# Reading an interface: a minibinder for a YwqJ-like deaminase

The target is a YwqJ-like deaminase from Listeria booriae, or possibly one domain of it. Its site combines several helices with a loop near the N-terminus and mixes hydrophobic side chains with charged and polar ones.

Target sequence: MDGLEILDTGFVRNIDESASIGSKLTDETAGELSRLDILRQKYGKISPEELNQRINLRSETAQALQDLKATGIGKNKLGPAFAGVYDKKTGEYYYAINDFMGEIPELHPLLDKRLLDMPQDVIDSYTFTKGAGSHAEVLALNKALQANPTASIEDFMVNVIRTGQAKTKPLGMMFDRCPHCAYLTEGFKFISEGIKIAK

Starting minibinder, 89 residues: QLSDEEYLAQMRKRLKKILKEAAEAAKEEGGSDEAFIDYLKSSKGFSGEELYNLLENITREEKNPDISSEYRSQLIKARQIIINYLVAQ

Here is the predicted structure of the unmutated complex.
Amino acid sequence: MDGLEILDTGFVRNIDESASIGSKLTDETAGELSRLDILRQKYGKISPEELNQRINLRSETAQALQDLKATGIGKNKLGPAFAGVYDKKTGEYYYAINDFMGEIPELHPLLDKRLLDMPQDVIDSYTFTKGAGSHAEVLALNKALQANPTASIEDFMVNVIRTGQAKTKPLGMMFDRCPHCAYLTEGFKFISEGIKIAK
Amino acid sequence: QLSDEEYLAQMRKRLKKILKEAAEAAKEEGGSDEAFIDYLKSSKGFSGEELYNLLENITREEKNPDISSEYRSQLIKARQIIINYLVAQ
Repeated sequence: MDGLEILDTGFVRNIDESASIGSKLTDETAGELSRLDILRQKYGKISPEELNQRINLRSETAQALQDLKATGIGKNKLGPAFAGVYDKKTGEYYYAINDFMGEIPELHPLLDKRLLDMPQDVIDSYTFTKGAGSHAEVLALNKALQANPTASIEDFMVNVIRTGQAKTKPLGMMFDRCPHCAYLTEGFKFISEGIKIAK
Repeated sequence: QLSDEEYLAQMRKRLKKILKEAAEAAKEEGGSDEAFIDYLKSSKGFSGEELYNLLENITREEKNPDISSEYRSQLIKARQIIINYLVAQ
């Protein structure tokens, strides 16, 4: 894997593109909300503690992916998505990649019930998923819930980023949930969505 | 095309330079956090979104085992200044 995409969408891109004054004044940027504006629309005023937690999770997720790539993991095993989950009660982080064999591990009762209860129209709404329980965000949440079985939904934050398998989906790009994962993870706080709003 | 290590090193150098310049601007104005932020906004043209992304870069660099304790302290201070500004908006 070429590591250039990590630096382009993360560390380097943020610095260089943030220094570009012209892009902030275009008609396109005038119609888009900033990440902070989107957060304020969804959640109201954000405390310093929550902002810290969000930034920490973004940073830890990016670093953990970089560390995983450094092990020499192959592109096929790595897959398209990497998820990080933060438990606010314990301070622990959990990570996962997609399981391409499609085997659903033993699921925490909350996720297991949702998987069993998934309506047929949700199942049919997306035909390219290998299996509803095999995506990075569900697997990472499963690890977190199993590690702290008394936790509630609001104890967690979830981040999903692209691993950079395709030029049109660069490394570190925020990753929207597929319909199956959106159903399974309903109510959990995803920090990786809501960045862009339709013009 | 730069190797991954060369690219990362170049970007870490840019981050350190930006934070040093903002700290120097703040020192010229009595060490105020407002002057630090004004430098980032006015001289570098950073919006709220760019400041949010800068926080991510600062946070990753804080964990770099190769930085001096002095630079780590500067990163921690810069992070706090930017967070306080963003929350107040």

Every structure and binding outcome here is computed rather than measured.

At the start, the binder's helix 3 lies against target Arg35 and the target helix bearing Leu51, Ile55, Arg58 and Ser59. Helix 4 meets target Pro48, Leu51, Asn52 and Asn56, while helix 1 reaches Phe11 and Val12 in the target's loop. Each trial changes the best design so far, and substitutions are carried forward only when they improve it.

## 1. Y52V

How does Y52V look for binding?

Result: Poor; predicted binding deteriorates. Binder Tyr52, on helix 3, rests against target Leu51, Ile55 and Arg58. With valine, the binder has no reliable placement, probably because this short side chain cannot cover the surface that the ring does.

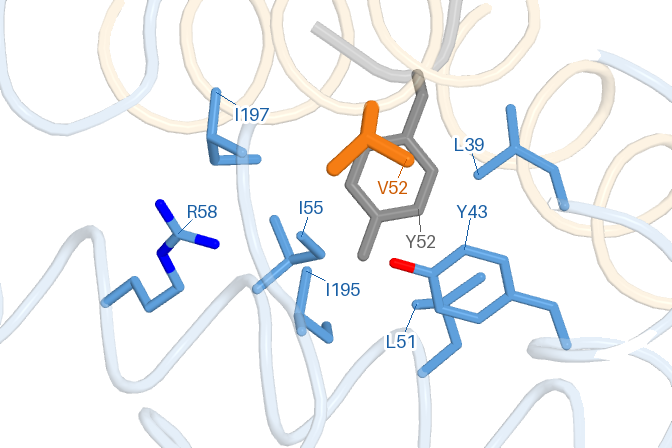
Y52V, with the old side chain in gray, the new in orange, and target residues including Leu51, Ile55 and Arg58 in blue. Here and below, any dashes link polar atoms that lie close in one sampled model; only those that persist from model to model count as bonds in the text.

## 2. L8V

If L8V were adopted, would it be worth keeping?

Result: No, predicted binding declines with it. Binder Leu8, on helix 1, only grazes target Phe11 and Gln66, yet valine leaves the bound arrangement uncertain. Such light contacts explain little, though valine's poorer fit to helices may contribute.

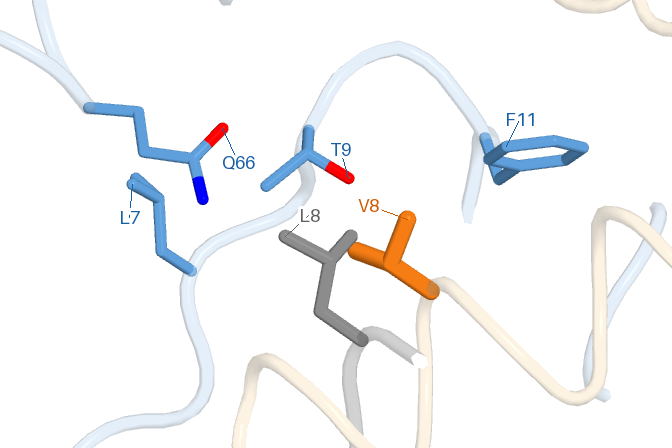
L8V beside target Leu7, Thr9, Phe11 and Gln66.

## 3. L86F

Is complex formation favoured or disfavoured by L86F?

Result: Disfavoured, in the prediction. Binder Leu86, on helix 4, brushes target Leu51, and the phenylalanine variant cannot be positioned with confidence. A rigid ring may be harder to accommodate at this edge.

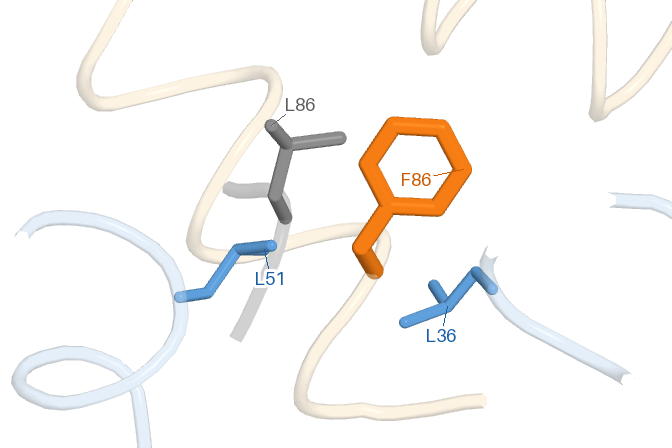
L86F with target Leu36 and Leu51.

## 4. D4E and E50L

Are D4E and E50L together likely to hurt the interaction?

Result: Yes, they are predicted to hurt it. Neither binder Asp4, on helix 1, nor Glu50, on helix 3, keeps a steady contact with the target, yet the variant yields no dependable complex. The contacts do not explain this, and neither substitution can be blamed alone.

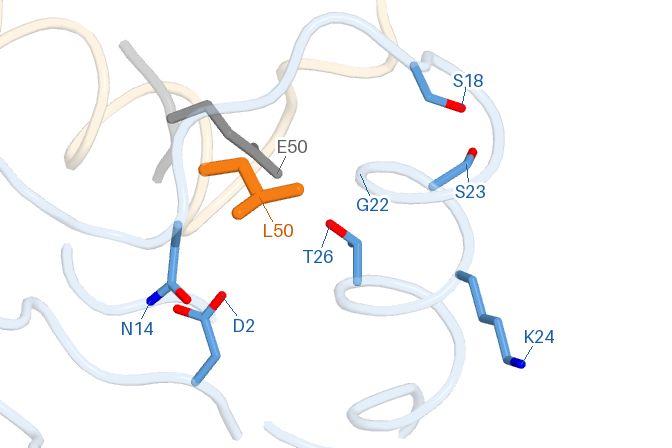
E50L with target residues including Asn14, Ser18 and Lys24.

## 5. E50D and R60M

How do E50D and R60M look for binding?

Result: Promising: predicted binding improves, and both are carried forward. On helix 3, binder position 50 has no lasting target contact before or after. Binder Arg60 lay against target Ser59 and Ala62, with a hydrogen bond to Gln66 and a backbone one to Ser59. Met60 instead nestles against target Phe11 and Ser59.

The binder shifts: its Glu56 gains a salt bridge to target Arg35 and its Lys63 meets target Ser59, while its Thr59 leaves that serine and its Arg79 loses a hydrogen bond to the backbone of target Asn52. Flexible, nonpolar methionine plausibly suits an aromatic neighbour, but this trial cannot divide the credit.

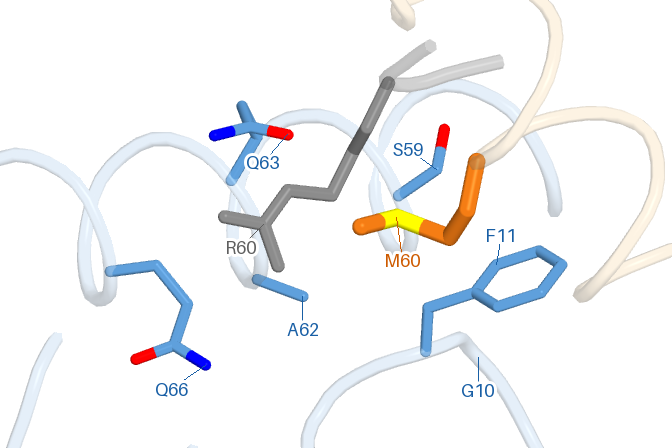
R60M among target Phe11, Ser59, Ala62 and Gln66.

## 6. I83M

Would I83M be worth keeping for binding purposes?

Result: No, predicted binding declines sharply. Binder Ile83, on helix 4, sits against target Pro48, Leu51 and Asn52, and methionine leaves no trustworthy placement. Both are hydrophobic, so isoleucine's compact, branched shape probably matters.

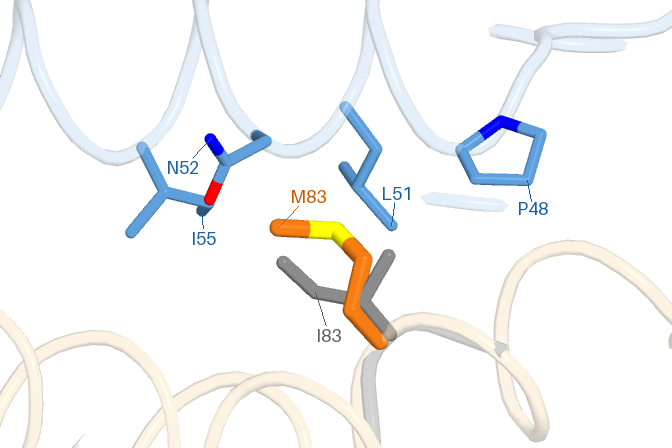
I83M overlaid on the earlier design's pose, near target Pro48, Leu51 and Asn52.

## 7. A88L

Does A88L favour or disfavour complex formation?

Result: It is computed to disfavour it strongly. Binder Ala88, at the end of helix 4, hardly reaches target Arg40, but with leucine the binding geometry becomes uncertain. That faint contact does not account for so large a loss.

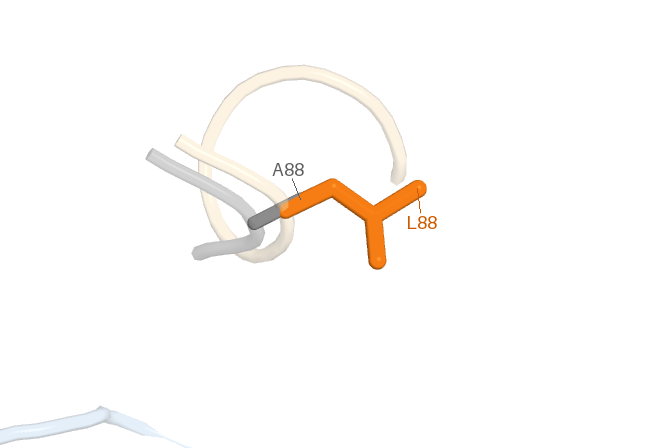
A88L, with no target residue close enough to draw.

## 8. E49M

Is E49M likely to hurt the interaction with the target?

Result: Yes, it is expected to hurt badly. Binder Glu49, on helix 3, lies along target Arg35, forms a salt bridge with it and hydrogen-bonds to its backbone. The methionine variant has no convincing bound position, presumably because a neutral side chain cannot replace the carboxylate's polar interactions.

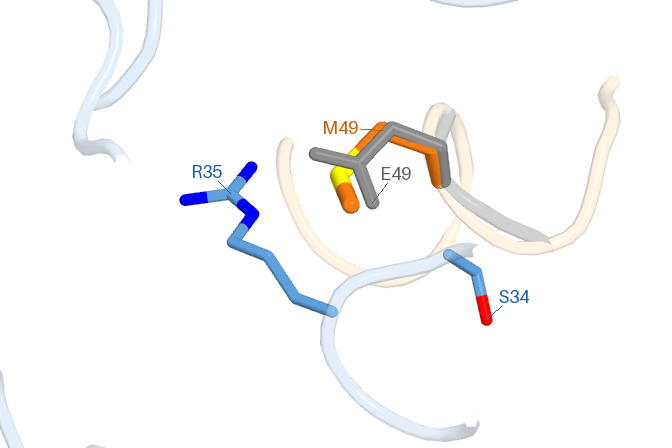
E49M overlaid on the earlier design's pose, beside target Ser34 and Arg35.

## 9. T59L and V87F

How does the pair T59L and V87F look for binding?

Result: Very poor; modelled binding deteriorates greatly. Binder Thr59, on helix 3, touches target Ile55. Binder Val87, on helix 4, covers target Pro48 and Leu51, and its backbone hydrogen-bonds to target Arg40. Enlarging both leaves no reliable complex, perhaps through crowding at either position.

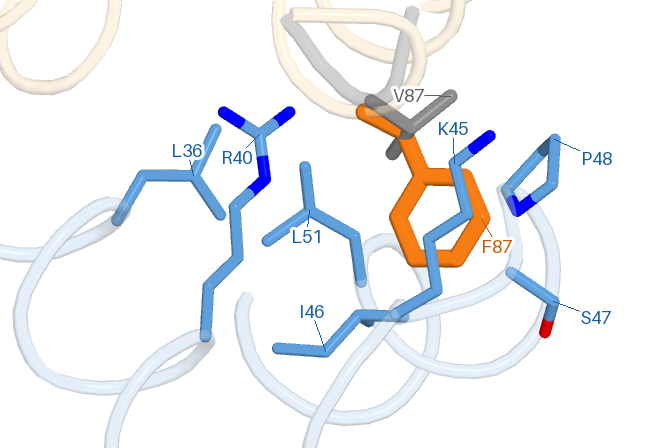
V87F overlaid on the earlier design's pose, near target Arg40, Pro48 and Leu51.

## 10. Y52W

If Y52W were adopted, would it be worth keeping?

Result: Yes, predicted binding improves, and it joins the best design so far. Binder Tyr52 contacted target Arg35, Leu51 and Ile55; tryptophan keeps these and adds Leu36 and Leu39. Its broader ring seems to fill this hydrophobic patch better, consistent with the loss on shrinking to valine.

Elsewhere, binder Glu49 gains a backbone hydrogen bond to target Arg35 and binder Thr59 regains target Ser59, while binder Arg12 loses touch with target Phe11.

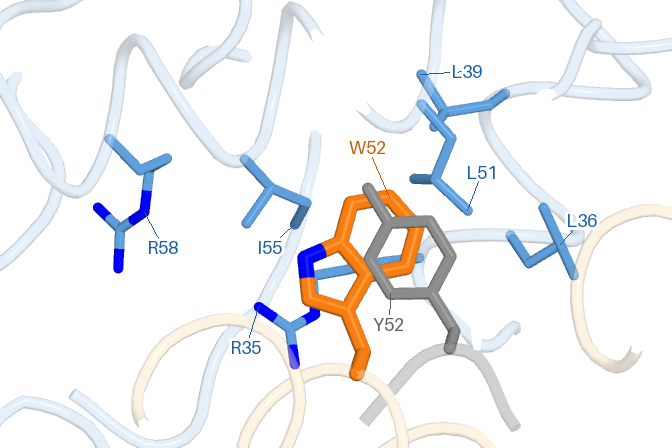
Y52W among target Arg35, Leu36, Leu39, Leu51 and Ile55.

## 11. T59I

Is complex formation favoured or disfavoured by T59I?

Result: Strongly disfavoured, by prediction. Binder Thr59 fits against target Ile55 and Ser59, whereas isoleucine gives no secure placement. Both side chains branch at the same carbon, so the added bulk or the missing hydroxyl is the likelier cause.

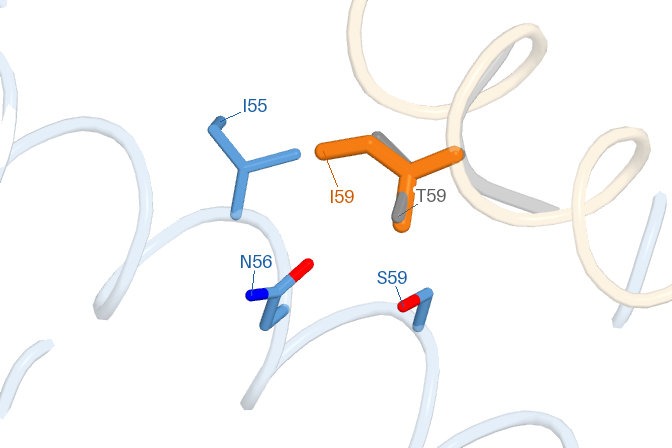
T59I overlaid on the earlier design's pose, beside target Ile55, Asn56 and Ser59.

## 12. G48Y

Should we expect G48Y to hurt the interaction?

Result: Yes, the predicted harm is large. Binder Gly48, on helix 3, has no consistent target contact, and tyrosine leaves the complex unresolved. The contacts offer no explanation, though a bulky ring might disturb the binder's own fold.

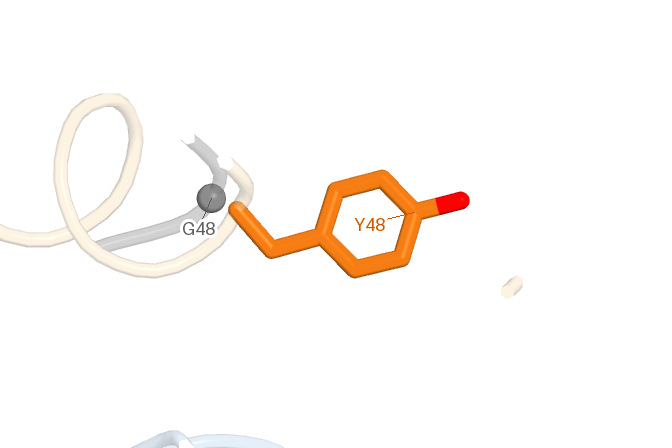
G48Y, with no target residue near enough to show.

## 13. D4P and T59Q

How do D4P and T59Q look for binding?

Result: Very poor; predicted binding falls steeply. Binder Asp4 has no steady partner on the target, while binder Thr59 meets target Ile55 and Ser59. The variant cannot be placed reliably. This fits a preference for a small residue at position 59, although proline could also disturb helix 1.

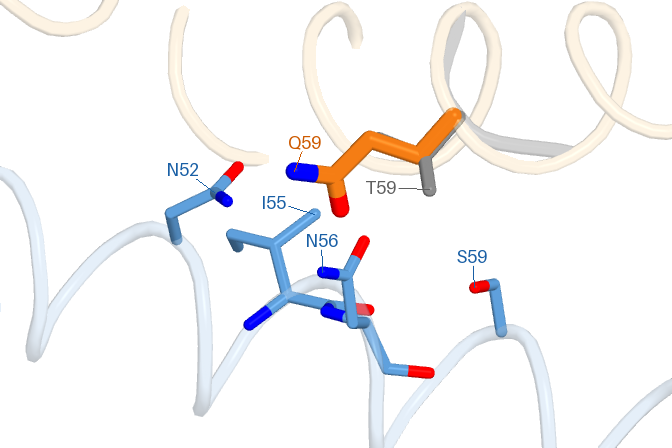
T59Q overlaid on the earlier design's pose, near target Asn52, Ile55, Asn56 and Ser59.

## 14. A88I

Would A88I be worth keeping for binding?

Result: No, computed binding declines greatly. Binder Ala88 only skims target Arg40, and isoleucine, like leucine, leaves the bound position in doubt. Larger hydrophobic residues seem unwelcome here, for reasons the contacts do not reveal.

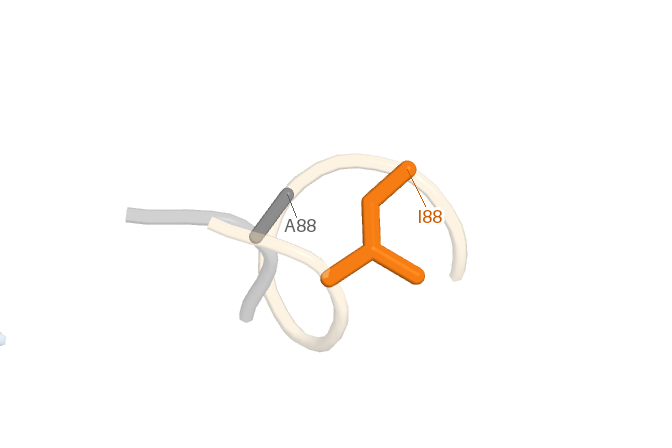
A88I, with no target residue within drawing distance.

## 15. M60R

Is complex formation favoured or disfavoured by M60R?

Result: Disfavoured, as modelled. In the best design so far, binder Met60 leans on target Ser59. Arginine keeps that contact and adds target Ala62, but the binder shifts and its Glu49 loses a backbone hydrogen bond to target Arg35. Because binder Asp50 stays, this reversal isolates position 60 and suggests that methionine contributed in trial 5.

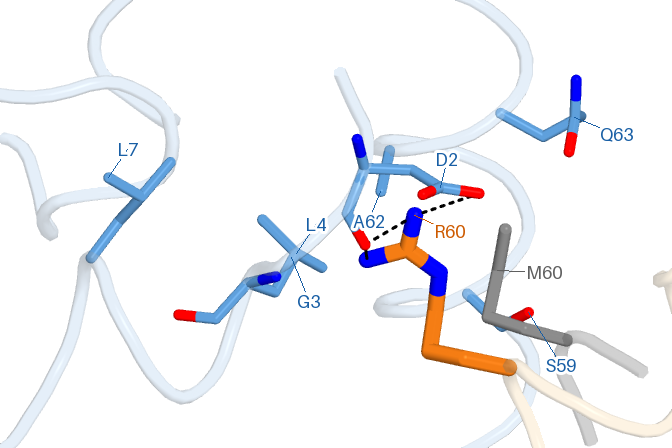
M60R with target residues including Ser59, Ala62 and Gln63.

## 16. M11Q

Is M11Q likely to hurt the interaction with the target?

Result: No, it is predicted to help greatly, and it is carried forward. Binder Met11, on helix 1, pressed against target Phe11, while glutamine only brushes target Ile15 and Asp16. The binder shifts, and its Tyr7 gains contact with target Leu7. The polar side chain may let helix 1 settle better along the loop, but its own light contacts cannot explain the size of the gain.

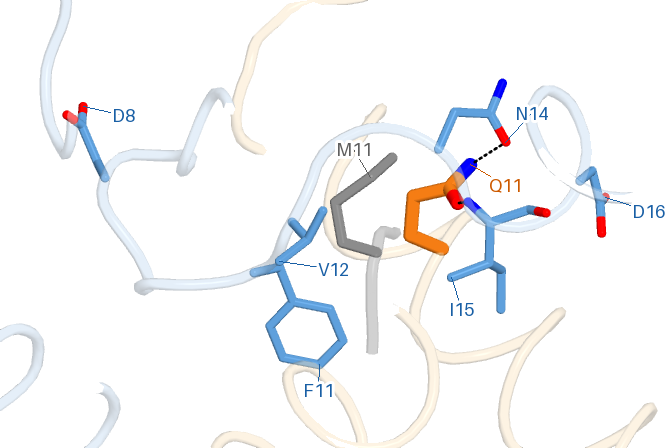
M11Q near target Phe11, Val12, Ile15 and Asp16.

## 17. L54R

How does L54R look for binding?

Result: Very poor; predicted binding deteriorates sharply. Binder Leu54, on helix 3, just reaches target Ile15, and arginine holds no steady contact. As the binder shifts, its Tyr7 leaves target Leu7, and its Glu49 loses both contact with target Ser34 and a backbone hydrogen bond to target Arg35. Leucine may support the helix arrangement that positions these residues.

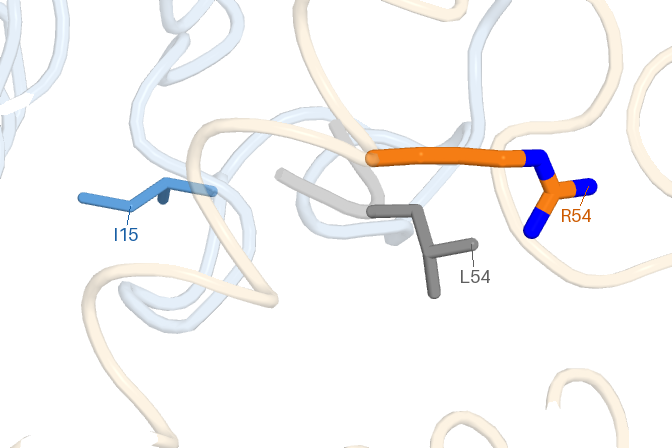
L54R beside target Ile15.

## What this target wants from a binder

The best design overall comes from trial 16 and carries M11Q, E50D, Y52W and R60M. Its predicted binding is far better than the starting design's, and its interface is modelled with confidence.

Final sequence: QLSDEEYLAQQRKRLKKILKEAAEAAKEEGGSDEAFIDYLKSSKGFSGEDLWNLLENITMEEKNPDISSEYRSQLIKARQIIINYLVAQ

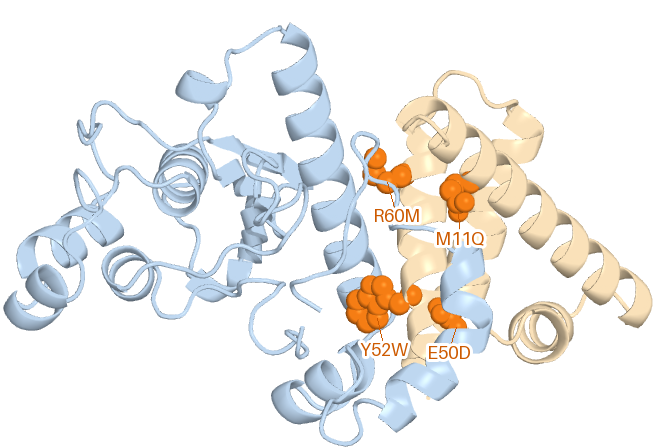
The whole final complex, with the target pale blue, the binder pale orange and the side chains changed by M11Q, E50D, Y52W and R60M as orange spheres.

On helix 3, the predictions favour a broad aromatic side chain at binder position 52, where tryptophan covers target Leu36, Leu39, Leu51 and Ile55. They also favour glutamate at 49 facing target Arg35, small threonine at 59, and methionine over arginine at 60, near target Phe11. Binder Glu56 and Lys63 form salt bridges with target Arg58 and Glu60, respectively, though no trial tests them.

On helix 4, they favour branched aliphatic residues, with binder Ile83, Leu86 and Val87 around target Leu51, while the untested binder Arg79 hydrogen-bonds to target Asn52 and Asn56. On helix 1, they favour leucine at 8, against target Thr9 and Phe11, and polar glutamine over methionine at 11.

The predictions argue against shrinking binder position 52, removing the charge at 49, enlarging 59, or placing methionine at 83 or phenylalanine at 86. They also disfavour bulk at 48 and 88 and arginine at 54, so a residue that scarcely meets the target is not necessarily free to change.